User: Which surface does this antibody Fv cover on the carrier domain-containing protein from Pseudomonas?

Target: MTGNLIEQKIRHFFIEDMVKDNVRNAASTDELDLDSLDQTELRVFLDEDFGIKFSELPDIDPFTTIEEIVEFIQKHSRIETV

Starting Fv: VH: QVQLQQWGAGLLKPSETLSLTCAVYGGSFRNVVWSWIRQPPGKGLEWIGEIGGSEITNYNPSLKSRVTMSVDTSKNQFSLKVSSVTAADTAVYFCARAEVSGVGLDVWGKGTTVTVSS VL: QSVLTQPPSASGTPGQRVSISCSGSSSKHYSKYVWWYQQLPGTAPKLLIFLNDERPSGVPDRFSGSKSGTSASLAISGLRSEDEADYYCAAEDRSLKEDVFGTGTKVTVL

Computed backbone of the complex, before any changes:
Amino acid sequence: MTGNLIEQKIRHFFIEDMVKDNVRNAASTDELDLDSLDQTELRVFLDEDFGIKFSELPDIDPFTTIEEIVEFIQKHSRIETV
Amino acid sequence: QVQLQQWGAGLLKPSETLSLTCAVYGGSFRNVVWSWIRQPPGKGLEWIGEIGGSEITNYNPSLKSRVTMSVDTSKNQFSLKVSSVTAADTAVYFCARAEVSGVGLDVWGKGTTVTVSS
Amino acid sequence: QSVLTQPPSASGTPGQRVSISCSGSSSKHYSKYVWWYQQLPGTAPKLLIFLNDERPSGVPDRFSGSKSGTSASLAISGLRSEDEADYYCAAEDRSLKEDVFGTGTKVTVL
């Protein structure tokens, strides 16, 4: 089961790539206060790292927590099974 | 299709180190999690831990001090070590894989019986 | 100590419906998803249900899953003798960063 490792990848993205230092101590259920630019960068990351094509999905509400993002990835990730 | 073949020493004395290897056929190491699960005789499944492609690990908190997992991508293998074994470590040990998705542990090895003598 | 509790056993006659519960402590932070595994006698476990209610290719639709709150359920309709096995739920503990298997249920076909 992969949710805990997905969470580690998401936290790395926020801390190291987006420089959101407040994430270091955030619980997975804490609200992240992502602005519209953050949401756009997150969607690019999800496409690049997990193959999630937002153009193929209905309108998705903005993400608010790490847990919500992890659960979304578990539902929608398109990884080859070769 | 992905297949797992596992091996290692089946009979150990107390205080020895358990060492098991799992070879991966027909699959990628990218975006996958490699897991070890054990089952004592007549008992349920116990998750030991998992390792990702970049060698990021999560271990069962009750076993964490004695467990090490590793990956050898050049051989398409991943391994489990459990140090300082006792009779409580007697079990069938399974390797398993999950894609980095919601599908779960969809491929399992056949199991290796490990007995720790008293 | 994360524990997913299942009944130790369940039974039915061929053609009946059998349900197995899986519940976690409300004091633990589990993800919202539950997985189910079938273990036939003398074999490795096999994935049966994922993401609460989805079936892998090759799993018959008489196996179904559901989840409400902290409790999940596996149902086997049209029970067959080949369904005699041990069944395990599984979930992810976000706090301890561990995967947790349920206590297991032996299903007997009478």

Model: It covers the target's N-terminus and adjoining helix, from Met1 onward, plus Phe50 and a later helix and tail bearing Glu71, Gln74, Lys75 and Ile79. Numbering runs sequentially along each chain; antibody residues carry VH or VL, and unlabelled residues are the target's. Every structure and binding effect here is a computer prediction, not a measurement. Each variant is compared with the template, the best design so far.

User: What does VL S31I do?

Model: It is far inferior by the score. VL Ser31, in CDR-L1, only grazes Glu71, and isoleucine finds no lasting partner. VL Tyr33 loses its hydrogen bond to the Glu71 backbone, and packing on Lys75 and Ile79 thins, so the bulkier residue may unsettle the loop.

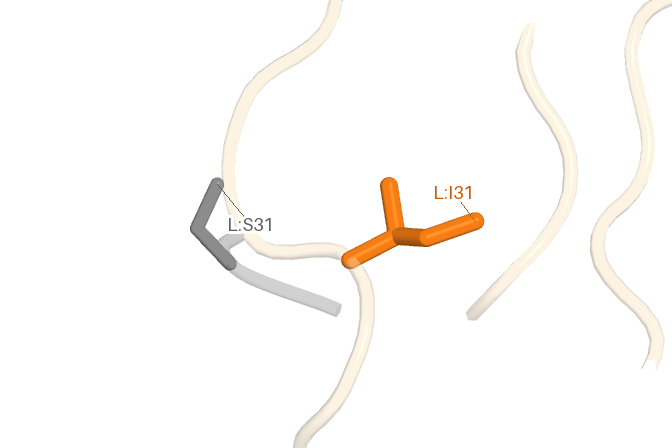
VL S31I, with the old binder overlaid on the new pose, shows the old side chain in gray and the new in orange, with no target residue (otherwise blue) near enough to draw. Only one of the repeated predictions is pictured each time, with dashes for its possible hydrogen bonds; the discussion ignores those that don't recur across predictions.

User: And VL Y33P?

Model: This variant is inferior to the template. The CDR-L1 tyrosine lies against Glu71 and Gln74 and hydrogen-bonds to the Glu71 backbone. Proline, lacking the aromatic ring and hydroxyl, keeps only the Glu71 packing.

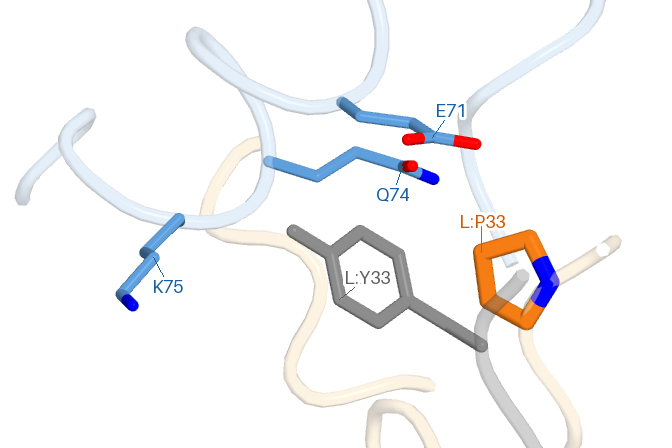
VL Y33P is shown with target Glu71, Gln74 and Lys75.

User: How does VH V100I fare?

Model: It is superior by the score and becomes the template. In CDR-H3, valine touches Ile6, Phe50 and Ile79; isoleucine keeps the first two, and VH Asn31 also leaves Ile79. The extra carbon may fill this hydrophobic patch better, though the contacts alone don't explain the gain.

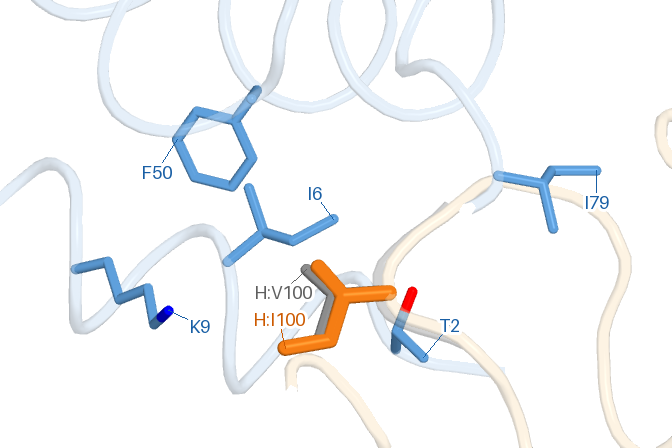
VH V100I is shown with target Ile6, Phe50 and Ile79 and their neighbours.

User: What about VL Y33A?

Model: The score rates it far inferior. Alanine scarcely reaches Glu71, giving up the tyrosine's packing and hydrogen bond, and the salt bridge from VL Glu54 to Lys75 goes too. A methyl group seems too small to cover this helix.

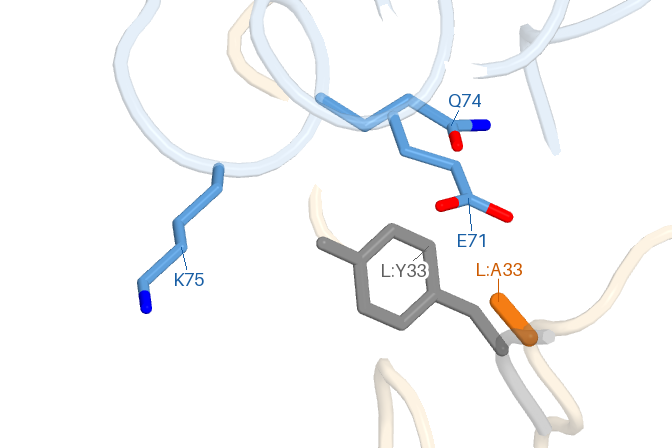
VL Y33A appears beside target Glu71, Gln74 and Lys75.

User: And VH V103K?

Model: The mutation is inferior by the score. This CDR-H3 valine just brushes Ile79, while lysine holds nothing steadily. VH Glu50 and VH Ile56 come off Leu5 as VH Ile100 moves onto it, suggesting a less favorable seating.

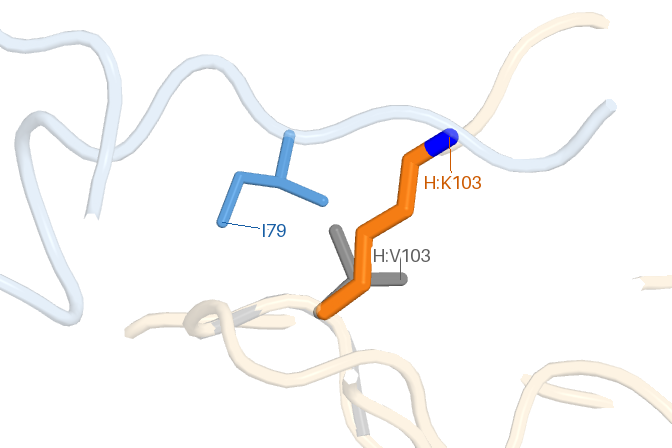
VH V103K appears beside target Ile79.

User: What happens with VH G52D?

Model: It scores as superior and is carried forward. Glycine in CDR-H2 hardly meets Leu5, whereas aspartate rests against it and forms a salt bridge with Lys9. Pairing that positive charge probably explains the gain; VH Asn31 also returns to Ile79.

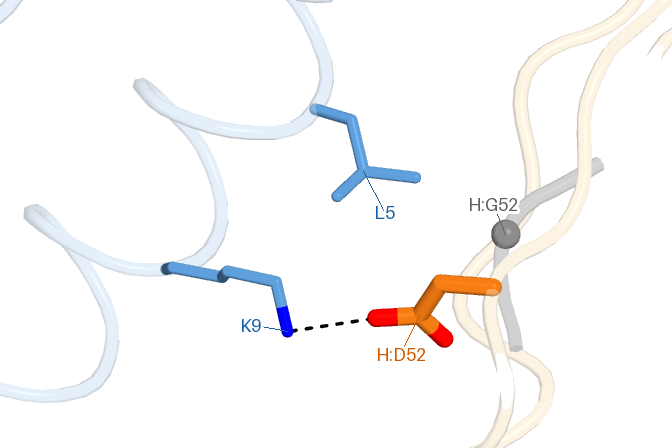
VH G52D is drawn with target Leu5 and Lys9.

User: How about VL Y33R?

Model: By the score, it is far inferior. Arginine only skims Glu71, replacing neither the ring's packing nor its hydrogen bond. New contacts from VL Arg94 to Gly3, Asn4 and Glu7 don't compensate. Length apparently cannot substitute for tyrosine's shape.

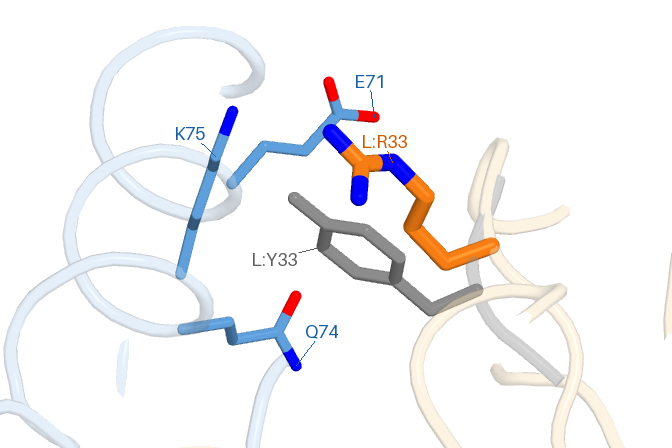
VL Y33R is drawn with target Glu71, Gln74 and Lys75.

User: And VH N31G?

Model: The score is about level, so the template stays. Glycine removes this CDR-H1 residue's packing on Ile79, which therefore looks dispensable.

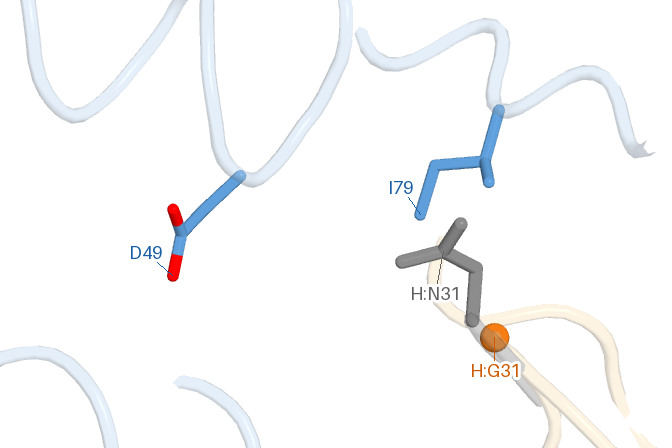
VH N31G is shown near target Asp49 and Ile79.

User: What does VL E92Q do?

Model: It comes out far inferior. The CDR-L3 glutamate lies against Met1 and hydrogen-bonds to Gln74 and the backbones of Thr2 and Gly3. Glutamine makes similar contacts, bonding to Met1 instead of Thr2. The likelier cause is the lost negative charge, which would suit the backbone NH groups and positive amino terminus of the modelled chain.

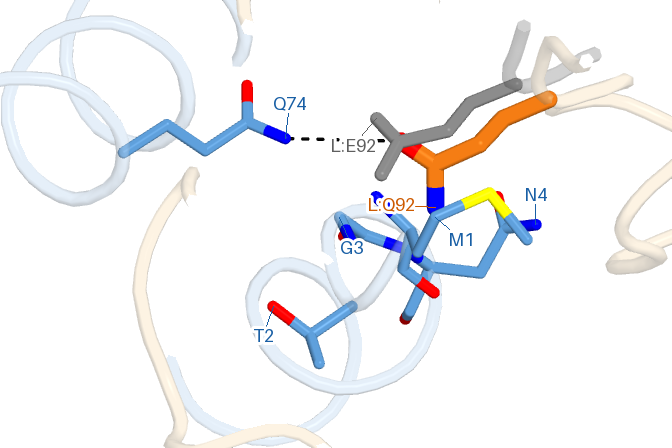
VL E92Q is shown with target Met1 through Asn4 and Gln74.

User: And VL K32R?

Model: It scores about the same and is not kept. Either residue in this CDR-L1 position packs against Glu71 and forms a salt bridge with it, so the two positive side chains seem interchangeable.

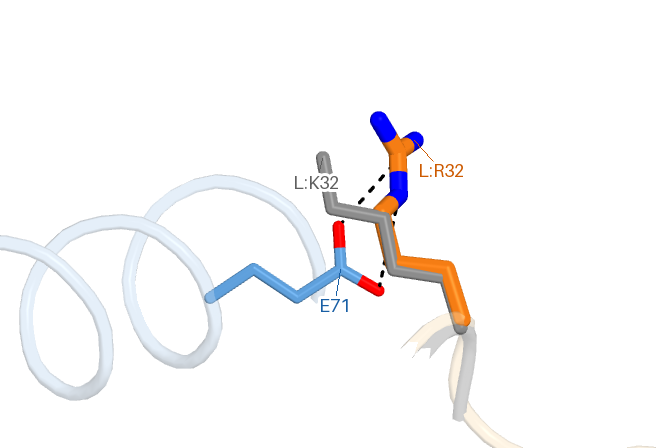
VL K32R appears with target Glu71.

User: How does VH V33K fare?

Model: The variant is far inferior by the score. Valine in CDR-H1 nestles against Thr2 and Leu5. With lysine, no reliable binding arrangement is predicted, perhaps because a long, charged chain cannot fit that snug spot.

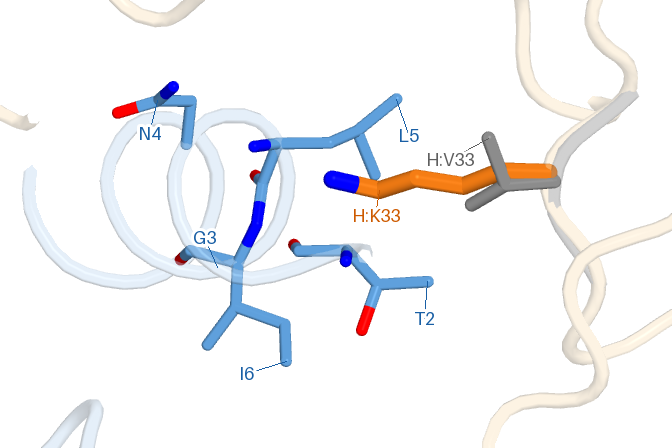
VH V33K is overlaid on the template's pose, with target Thr2 through Ile6.

User: What about VL E54Q?

Model: The score hardly moves, and glutamate stays. Glutamine gives up the CDR-L2 salt bridges to Lys75 and Arg78. They may contribute little because water competes for these charges.

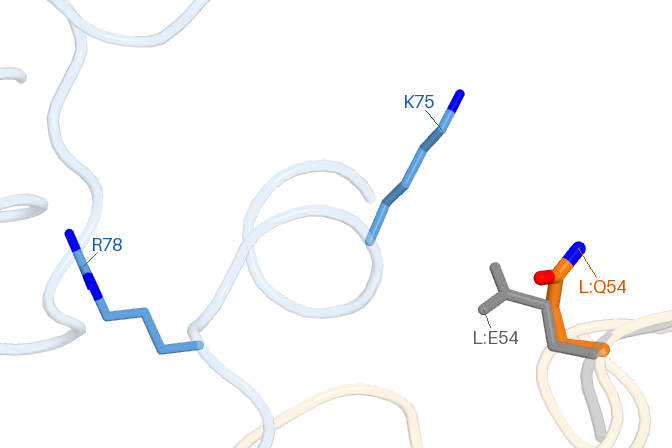
VL E54Q appears with target Lys75 and Arg78.

User: And VH E50K?

Model: This one scores as far inferior. The CDR-H2 glutamate sits against Leu5, and the lysine variant cannot be placed on the target with confidence. Reversing a charge near the target's amino terminus may be responsible, but that is an inference.

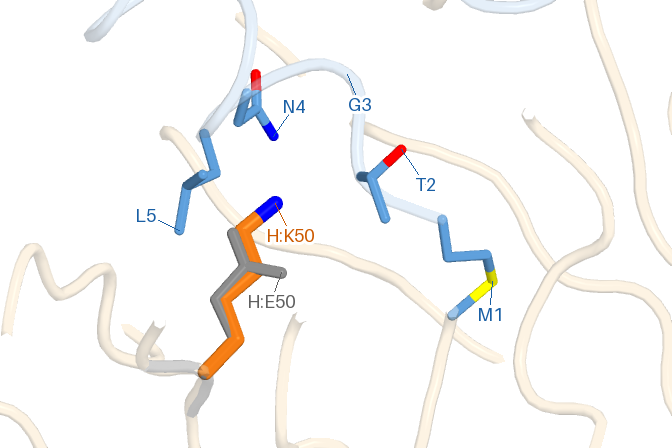
VH E50K is overlaid on the template's pose, with target Met1 through Leu5.

User: What happens with VL E98D?

Model: It roughly ties with the template, which stands. Glutamate in CDR-L3 only grazes Asn4; aspartate gains a backbone hydrogen bond to it, with no evident benefit.

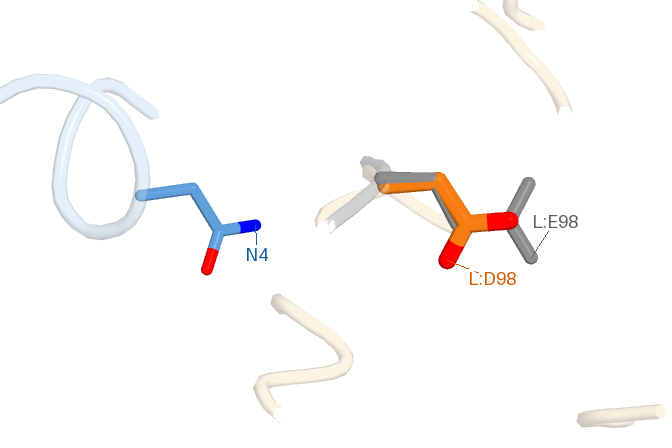
VL E98D is drawn beside target Asn4.

User: How about VL E92D?

Model: The score ranks it superior, making it the template. Aspartate keeps the charge and the Met1 packing and bonds to the Met1 and Gly3 backbones, letting go of Thr2 and Gln74. VL Ala90 leaves Met1, but VH Ile100 gains Leu5 and Lys9, and VL Arg94 bonds to Asn4. Given the glutamine result, this site seems to favor an acid, and the shorter one may let the target settle closer.

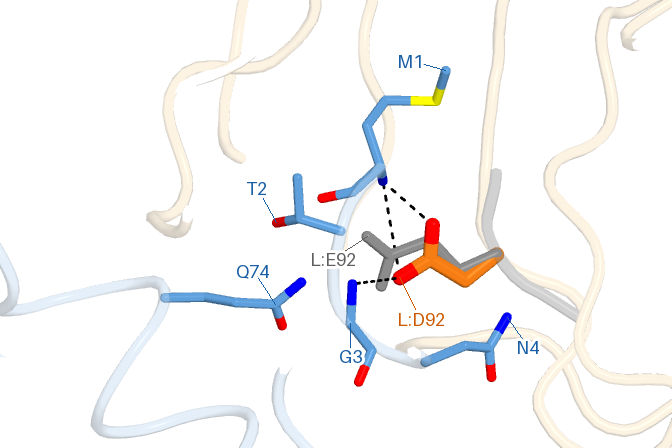
VL E92D is drawn with target Met1 through Asn4 and Gln74.

User: And VL L96N?

Model: It is comparable by the score and is not adopted. Neither residue at this CDR-L3 position engages the target steadily, and added contacts elsewhere, with Gln74, Ser77 and Ile79, bring no clear advantage.

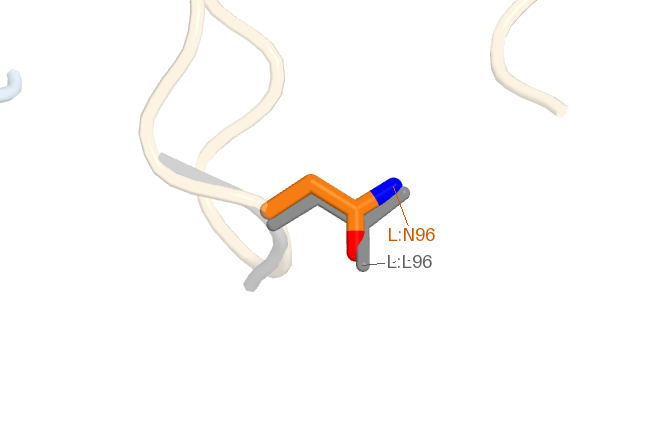
VL L96N is shown with no target residue near enough to draw.

User: What does VL K28N do?

Model: The score is essentially unchanged, so the template stays. Neither lysine nor asparagine holds the target from this CDR-L1 position, though VL Asp92 picks up a hydrogen bond to Gln74.

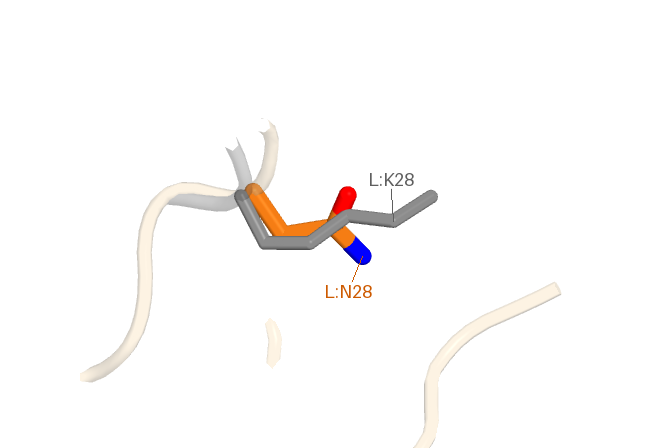
VL K28N is shown without any target residue in drawing range.

User: Which design is best overall?

Model: The one combining VH V100I, VH G52D and VL E92D. It is far superior to the start by the score, and its interface is predicted with confidence.

Final Fv: VH: QVQLQQWGAGLLKPSETLSLTCAVYGGSFRNVVWSWIRQPPGKGLEWIGEIDGSEITNYNPSLKSRVTMSVDTSKNQFSLKVSSVTAADTAVYFCARAEISGVGLDVWGKGTTVTVSS VL: QSVLTQPPSASGTPGQRVSISCSGSSSKHYSKYVWWYQQLPGTAPKLLIFLNDERPSGVPDRFSGSKSGTSASLAISGLRSEDEADYYCAADDRSLKEDVFGTGTKVTVL

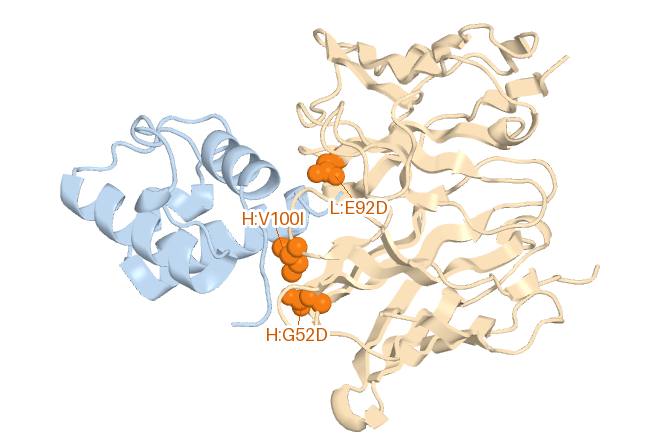
The whole final complex shows the target in pale blue, the Fv in pale orange and the mutated side chains as orange spheres.

User: What does this target want from a binder?

Model: The predictions favor a short acid at VL 92 against the target's N-terminal backbone, with VL Trp35 and VH Leu105 packed around Met1. On the adjoining helix they favor isoleucine at VH 100 against Leu5 and Ile6, a compact valine at VH 33, and aspartate at VH 52 opposite Lys9. On the later helix they favor tyrosine at VL 33 over Glu71 and Gln74, while VL 32 accepts lysine or arginine.

They disfavor proline, alanine or arginine at VL 33, neutral glutamine at VL 92, isoleucine at VL 31, and lysine at VH 33, VH 50 or VH 103. The mutations at VH 31 and VL 28, 54, 96 and 98 make little difference to predicted binding.